# Side-chain changes in an antibody against a DUF3489 domain protein

A helical glutamate is the most distinctive residue of this site on a DUF3489 domain-containing protein from Alphaproteobacteria. The starting antibody Fv meets it with a salt bridge, backbone hydrogen bonds and nonpolar contact. All structures and outcomes here are computed predictions, and real binding may differ.

Target sequence: MARAQNVKTKTLSSETRKISTAATAATRETNKAATIVALLKSKRGATIPELMEATGWQSHSVRGFLAGALRTRHGLEPVSDKRDGELRRYRAR

Starting design: VH: QVQLVESGGGVVQPGRSLRLSCAASGFPFDYRGMHWVRQAPGKGLEWVALIRAFGAKAYYADSVKGRFTISRDNSKNTVYLQVNTLRAEDTALYYCARHLLTESTPDTLYLDYWGQGTLVTVSS VL: QSVLTQPPSVSAAPGQMVTISCSGSSSNIGRNGVSWYQHLPGTAPKLLIYDNNKRPSGIPDRFSGSKSGTSVTLGITGLQTGDEADYYCGTWDNSLNAGVFGGGTKLTVL

Co-folded model of the target and the binder:
């Protein structure tokens, strides 16, 4: 049904689908960024694997967010601590 | 101690529904992805479903898509599997299992703790 | 047919060593880390190996894992009668967007 509609309106449907897909992708990334910020602002904070689990992001994307966008786009400073035998836990201030 | 306790299994007729529950304790439940895995009598393990931490996304085996729904209630530390339109081939012991977190890739099947399972028997 | 292929059974004497193979494809083992599970009768499955070759706390080093291309191998040395169980490989498949297991291998210790 949806594919038949796309075929029916070739050029416009293709451009509309591309725009809709891009908007959906941007919304998902904004929701994932908001998820990281919420976890970092929580009392517990989060480890890198925990942030990866909550977003589906790769480790380098999570680390890049902490190193860049958290400060530049969200106005927050990453802080962390590490207890014996545990992974480093991040929070935002 | 980490514990996972499944419940809600039983004997049902084909076409009926059940809601399976898995009560979790001993860890920060809302930080962990959770899986359902089943084993039919005399068969191997079959992965059924995953719900990621914070309930953001769910995944299903093709054999159950459209009939099963995984969900979670973080306030109760519980994951659910709604099993609808049951068929004889859904007869199995249903395990709940916890997703082990690593820094490798997010696309992993590492199940570090398992419950003892709840039996679903679909019988005429 | 299971997405991942394991031999249906293997056997060896106490004290010996055995290997269990698991073959997949580029959409699963070729892309993603593999886990191994021991399933003793009447118990829940137990994680032995994750990320191809890592052992969780409490798993003795006589259990080992390795990967080559789209295949993985579980090695068990110093076999004990308590190792008699079914063994499963598991991984994520990006084509299916799903977890997948092998069909299982029954280990008999004679």
């Amino acid at each position: 049904m949806a594919r038949a509609q796309n075929v029916k309106t070739k050029t416009l449907s293709s451009e509309t689908r591309k725009i809709s897909t891009a908007a959906t992708a941007a919304t998902r990334e904004t929701n994932k960024a908001a998820t990281i910020v919420a976890l970092l602002k929580s009392k517990r904070g989060a480890t890198i694997p925990e942030l990866m689990e909550a977003t589906g992001w790769q480790s380098h994307s999570v680390r890049g967010f902490l190193a860049g966008a958290l400060r530049t786009r969200h106005g927050l400073e990453p802080v962390s601590d590490k207890r014996d035998g545990e992974l480093r836990r991040y929070r935002a201030r | 101690q980490v514990q996972l306790v499944e419940s809600g299994g039983g004997v049902v007729q084909p076409g009926r529904s059940l809601r399976l529950s898995c009560a979790a304790s001993g860890f920060p439940f809302d930080y962990r992805g959770m899986h359902w895995v089943r084993q039919a009598p005399g068969k191997g393990l079959e992965w059924v479903a995953l719900i990621r931490a914070f309930g953001a996304k769910a995944y299903y085996a093709d054999s159950v898509k459209g009939r099963f729904t995984i969900s979670r209630d973080n306030s109760k530390n519980t994951v659910y599997l709604q099993v609808n339109t049951l068929r004889a081939e859904d007869t199995a012991l249903y395990y709940c299992a916890r997703h082990l977190l690593t820094e490798s890739t997010p696309d992993t099947l590492y199940l570090d703790y398992w419950g003892q399972g709840t039996l679903v028997t679909v019988s005429s | 047919q299971s997405v991942l292929t394991q031999p249906p059974s293997v056997s060896a004497a106490p004290g010996q060593m055995v290997t269990i193979s698991c073959s997949g494809s580029s959409s699963n083992i070729g892309r993603n880390g593999v886990s191994w599970y021991q399933h003793l009768p009447g118990t829940a499955p137990k994680l032995l190996i994750y990320d191809n070759n890592k052992r969780p706390s409490g798993i003795p080093d006589r259990f080992s894992g390795s990967k080559s291309g789209t295949s993985v191998t579980l090695g068990i040395t110093g076999l004990q009668t308590g190792d008699e169980a079914d063994y499963y490989c598991g991984t994520w498949d990006n084509s299916l967007n799903a977890g997948v297991f092998g069909g299982g291998t029954k280990l008999t210790v004679l």

Numbering is sequential along each chain, which makes that glutamate target Glu53. Each trial is compared with the parent sequence, the best design up to that point.

## 1. VH Gly33Thr and Arg52His

Together, VH Gly33Thr in CDR-H1 and Arg52His in CDR-H2 cause a large predicted loss. In the parent, the Gly33 backbone hydrogen-bonds to target Glu53 and Arg52 forms a salt bridge with it. The variant cannot be placed reliably. Threonine may crowd the glutamate, and the shorter, mostly neutral histidine may fail to pair with it.

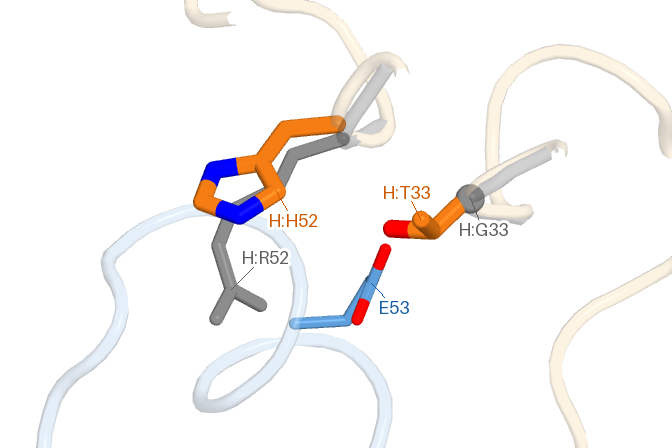
VH Gly33Thr and Arg52His are laid onto the parent pose near target Glu53, with old side chains gray, new ones orange and target residues blue. Only one of the repeated predictions is pictured each time, with dashes for its possible hydrogen bonds; the text counts only contacts that most of the models share.

## 2. VH Gly55Ile

VH Gly55Ile in CDR-H2 yields a predicted gain and is kept. Glycine has no steady contact, whereas isoleucine grazes target Ala54. VH Phe54 gains contact with target Glu53, while VH Gly33 loses its hydrogen bond and VH Pro106 leaves target Gln58. Added nonpolar surface may help, but these mixed shifts do not clearly explain the gain.

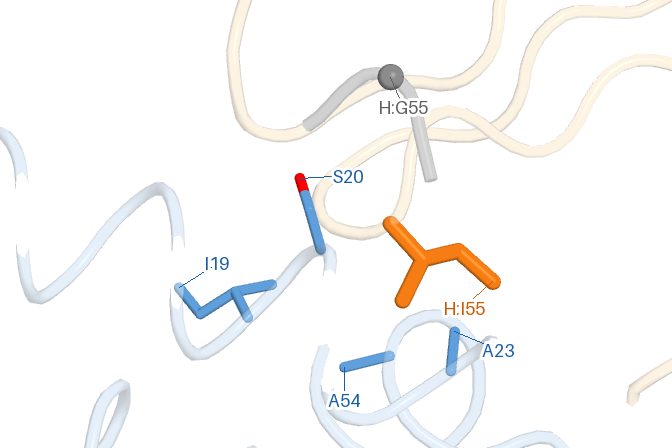
VH Gly55Ile is shown with target Ile19, Ser20, Ala23 and Ala54, the old binder laid onto the new pose.

## 3. VH Pro28Ser and Ile55Lys

A predicted loss follows VH Pro28Ser with Ile55Lys. Serine, in CDR-H1, retains proline's contact with target Arg44 and adds a hydrogen bond, while lysine gives up isoleucine's light touch on target Ala54. Losing proline's rigidity or isoleucine's nonpolar surface could each outweigh the new bond.

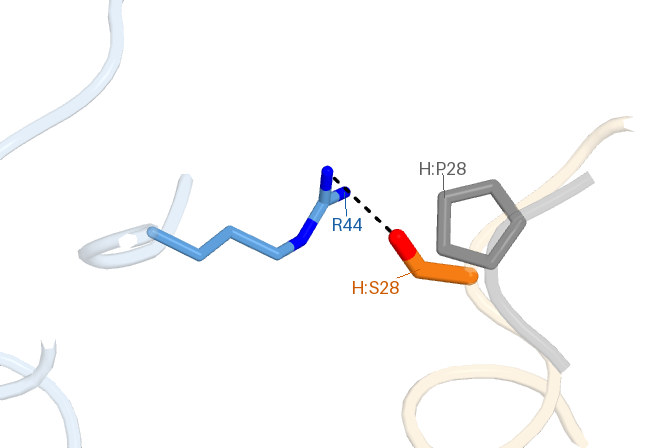
VH Pro28Ser is shown beside target Arg44.

## 4. VH Lys57Glu

VH Lys57Glu in CDR-H2 leaves the prediction essentially unchanged, so the parent sequence stands. Lysine has no steady partner, and glutamate only brushes target Met1. The position appears too peripheral for its charge to matter.

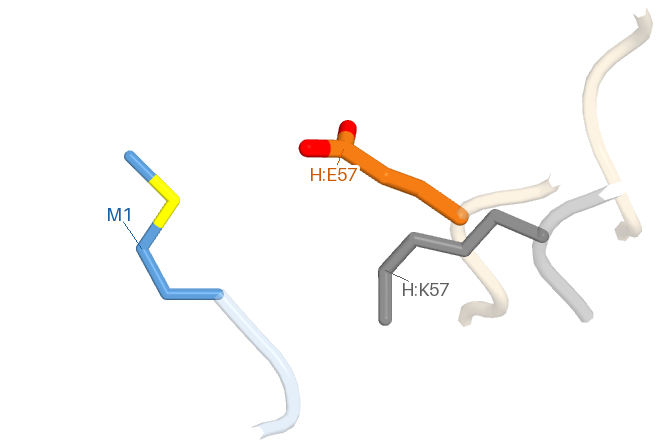
VH Lys57Glu is shown with target Met1.

## 5. VH Pro28Glu and Tyr31Gln

Combining VH Pro28Glu and Tyr31Gln in CDR-H1 produces a large predicted loss. The parent's proline rests against target Arg44, and its tyrosine lies against target Leu39, Arg44 and Glu50 while hydrogen-bonding to the Gly45 backbone. No dependable binding mode emerges for the variant. Removing the aromatic ring is a plausible cause, though this pair cannot establish it.

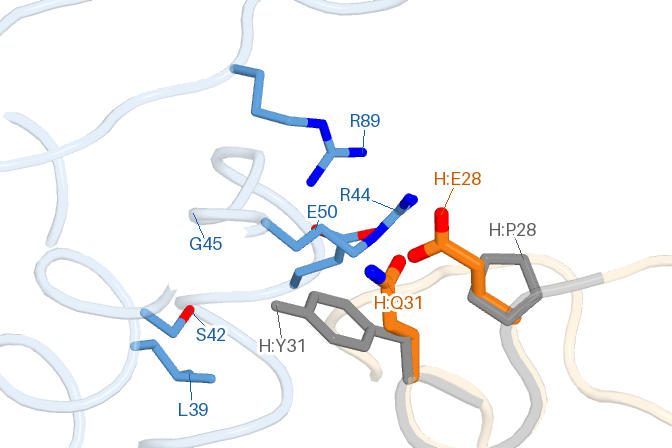
VH Pro28Glu and Tyr31Gln are laid onto the parent pose near target Leu39, Arg44, Gly45 and Glu50.

## 6. VH Thr105Ser

VH Thr105Ser in CDR-H3 brings a predicted gain and joins the parent sequence. Both side chains only skim target Met52 and Gln58, so the contacts do not explain the benefit of removing a methyl group.

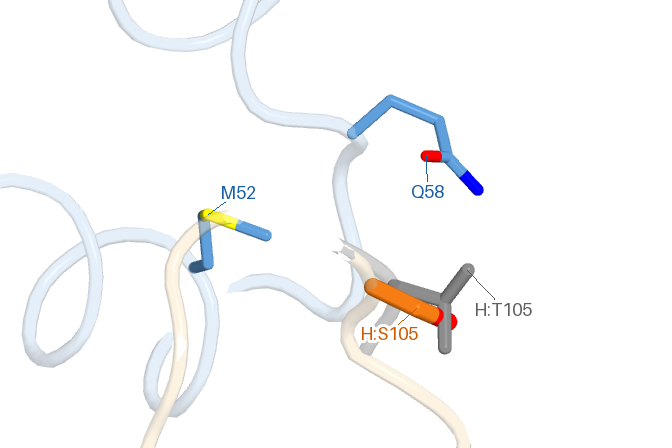
VH Thr105Ser is shown with target Met52 and Gln58.

## 7. VH Arg52Pro and Glu103Asp

With VH Arg52Pro and Glu103Asp, the predicted loss is large. Arg52 normally pairs with target Glu53. Glu103, in CDR-H3, lies against target Ile48, hydrogen-bonds to Ser59 and forms a salt bridge with Arg63. The variant's position is uncertain. Proline removes a charge and may distort CDR-H2, while aspartate may be too short to reach its partners.

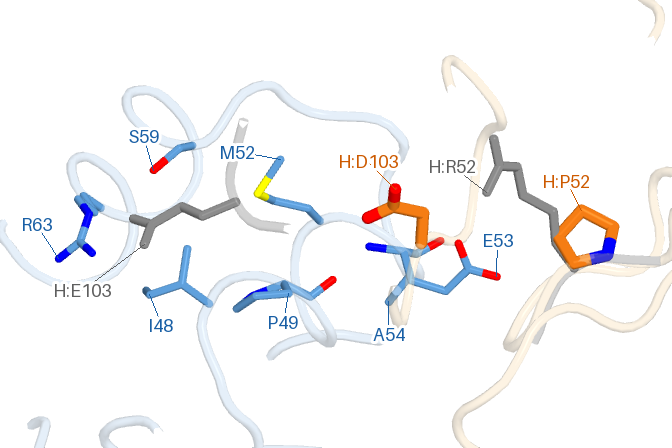
VH Arg52Pro and Glu103Asp are laid onto the parent pose near target Ile48, Glu53, Ser59 and Arg63.

## 8. VH Phe54Arg

VH Phe54Arg in CDR-H2 results in a large predicted loss. Phenylalanine covers target Leu39, Glu53 and Ala54, whereas the arginine variant finds no reliable placement. Despite the nearby glutamate, this patch probably needs a nonpolar group and tolerates a buried charge poorly.

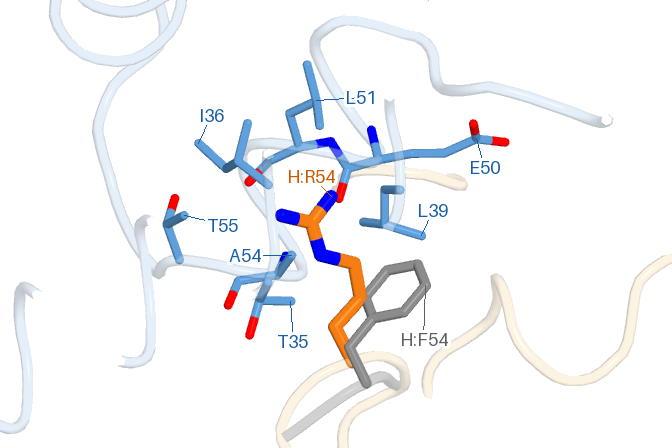
VH Phe54Arg is laid onto the parent pose near target Thr35, Leu39, Glu50 and Ala54.

## 9. VH Gly33Asn

VH Gly33Asn gives a predicted loss. Glycine only grazes target Glu53 in this parent, while asparagine presses against it and forms a hydrogen bond. However, VH Ala53 loses both its backbone hydrogen bond and its packing with that glutamate. VH Glu103 shifts from packing against target Ser59 to Pro49 and Met52, and VH Tyr31 reaches target Ala46. The added side chain seems to displace a better arrangement.

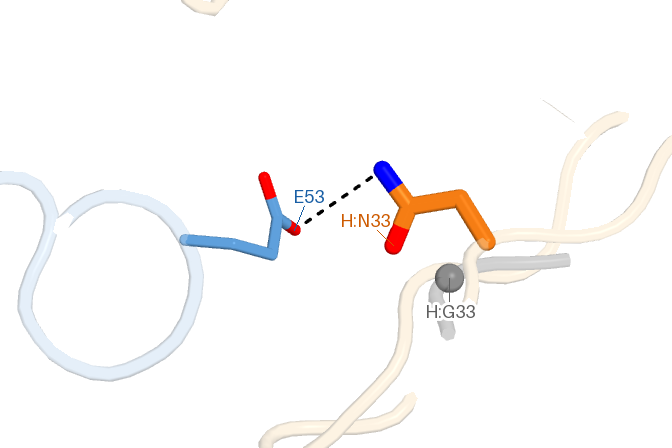
VH Gly33Asn is shown beside target Glu53.

## 10. VH Phe54Glu and Glu103Thr

The pair VH Phe54Glu and Glu103Thr incurs a large predicted loss. The changes remove the ring covering target Leu39 and Ala54 and the carboxylate serving target Ser59 and Arg63, and the complex is no longer modelled with confidence. Either could be responsible, although a charge at VH position 54 again accompanies a loss.

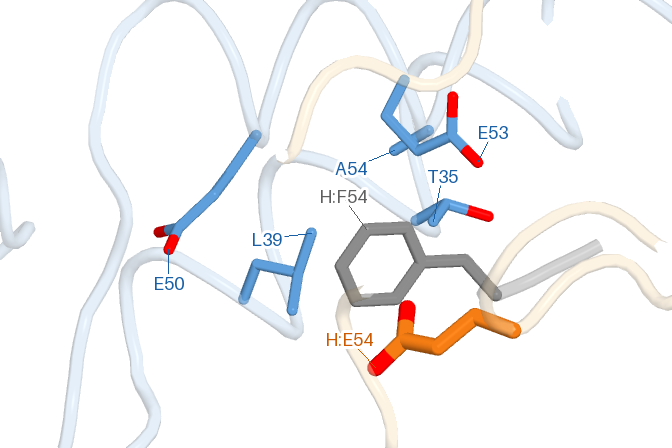
VH Phe54Glu is laid onto the parent pose near target Leu39, Glu50, Glu53 and Ala54.

## 11. VH Tyr31Trp

For VH Tyr31Trp, the outcome is a predicted loss. Tryptophan retains contact with target Leu39, Arg44 and Glu50 and adds Ala46, but the hydrogen bond to the Gly45 backbone disappears. VH Pro28 also parts from target Arg44. A larger ring apparently cannot replace tyrosine's fit and hydroxyl group.

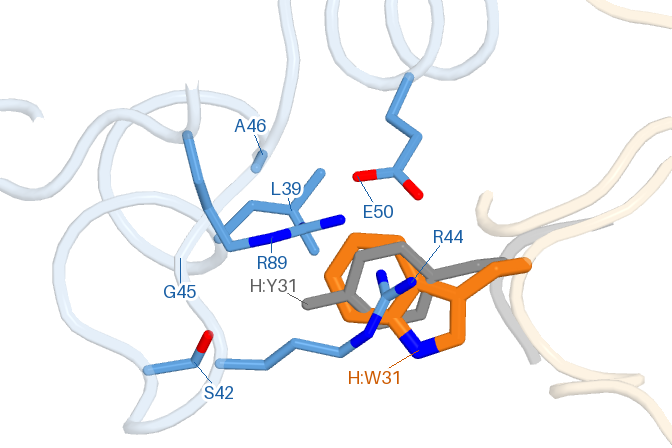
VH Tyr31Trp is shown with target Leu39, Arg44, Gly45, Ala46 and Glu50.

## 12. VH Tyr31Gln

On its own, VH Tyr31Gln leads to a large predicted loss. Glutamine hydrogen-bonds to target Arg44 but forfeits tyrosine's packing and its bond to target Gly45. Tryptophan's milder loss suggests that aromatic packing matters most here. This change could by itself account for trial 5.

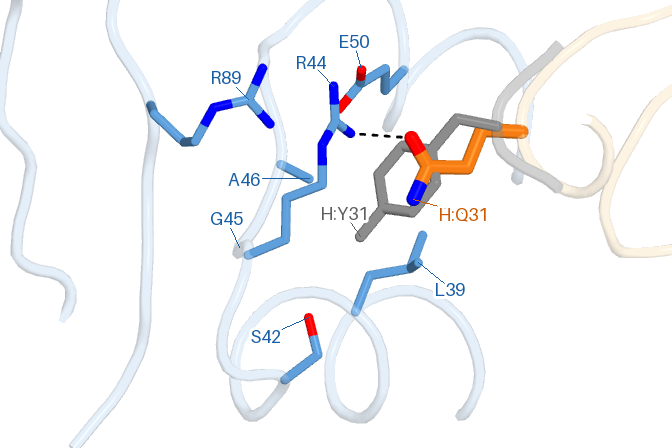
VH Tyr31Gln is shown with target Leu39, Arg44, Gly45 and Glu50.

## 13. VL Asn94Ser

VL Asn94Ser in CDR-L3 is neutral in the prediction and is not adopted. Neither side chain has a steady contact with the target.

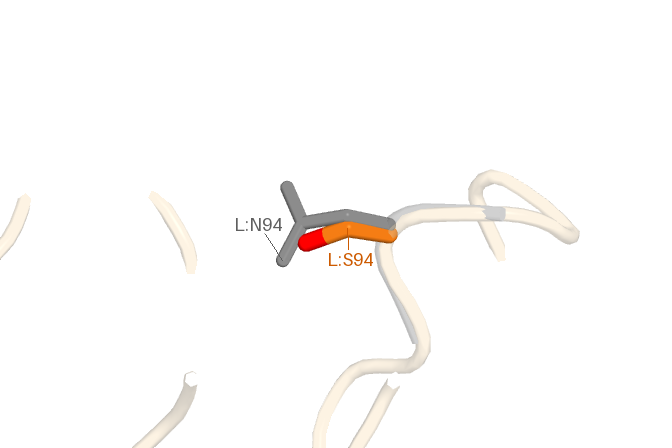
VL Asn94Ser is shown, with no target residue close enough to draw.

## 14. VL Arg31Ser

No appreciable predicted difference follows VL Arg31Ser in CDR-L1, and the parent sequence stays. Neither residue engages the target steadily, and a new contact between VH Pro106 and target Met52 brings no evident benefit.

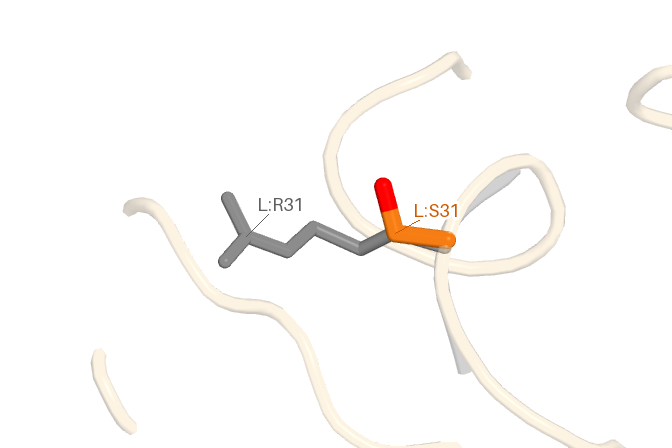
VL Arg31Ser is shown, with no target residue within drawing range.

## 15. VH Ala53Ser and His99Lys

VH Ala53Ser with His99Lys delivers a predicted gain, and both are carried forward. In CDR-H2, serine trades alanine's contacts with target Glu53 for a hydrogen bond to the target Ala54 backbone. In CDR-H3, lysine replaces an unengaged histidine, lying along target Glu53 and forming a salt bridge.

VH Tyr31, Ile55 and Pro106 gain contact with target Ala46, Thr35 and Met52, respectively, while VH Phe54 leaves target Glu53. The added charge pairing is a plausible explanation, but neither change is tested alone.

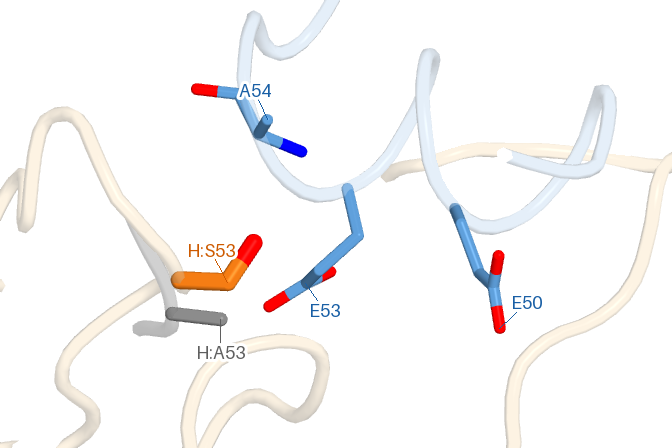
VH Ala53Ser is shown with target Glu50, Glu53 and Ala54.

## 16. VH Leu101Val

VH Leu101Val in CDR-H3 makes no clear predicted difference, so leucine remains. Valine keeps contact with target Pro49 and Glu53 but no longer reaches Glu50, suggesting that this contact is dispensable.

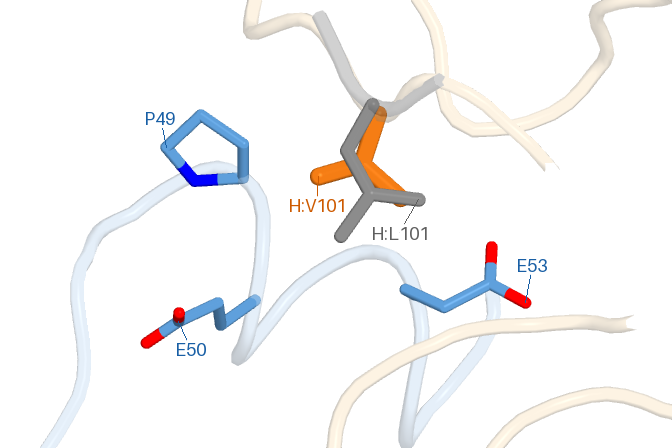
VH Leu101Val is shown with target Pro49, Glu50 and Glu53.

## Final design and target preferences

The best design comes from trial 15 and carries VH Ala53Ser, Gly55Ile, His99Lys and Thr105Ser. It shows a large predicted gain over the start, with a confidently modelled interface.

Final design: VH: QVQLVESGGGVVQPGRSLRLSCAASGFPFDYRGMHWVRQAPGKGLEWVALIRSFIAKAYYADSVKGRFTISRDNSKNTVYLQVNTLRAEDTALYYCARKLLTESSPDTLYLDYWGQGTLVTVSS VL: QSVLTQPPSVSAAPGQMVTISCSGSSSNIGRNGVSWYQHLPGTAPKLLIYDNNKRPSGIPDRFSGSKSGTSVTLGITGLQTGDEADYYCGTWDNSLNAGVFGGGTKLTVL

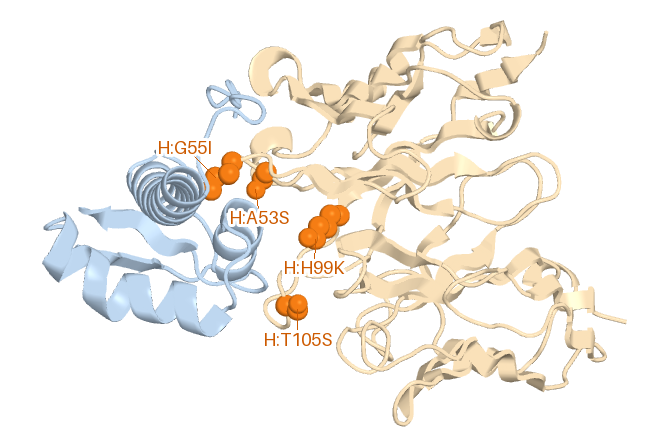
The whole final complex shows the target in pale blue, the binder in pale orange and side chains that differ from the start as orange spheres.

The predictions favor an interface carried by VH, with basic Arg52 and Lys99 around target Glu53 and glycine at VH position 33 leaving room for a backbone hydrogen bond. Around target Leu39, they favor aromatic rings: VH Tyr31, which also bonds to the target Gly45 backbone, and VH Phe54. VH Glu103 supplies a long acidic side chain for target Ser59 and Arg63, although it is never changed alone.

The preferred design also has serine at VH positions 53 and 105, nonpolar VH Ile55 against target Lys32 and Thr35, and an aliphatic residue at VH position 101, where leucine and valine serve about equally. The predictions argue against charge at VH position 54, added bulk at VH position 33, and trading the fit of VH Tyr31 for a larger ring or a lone polar contact.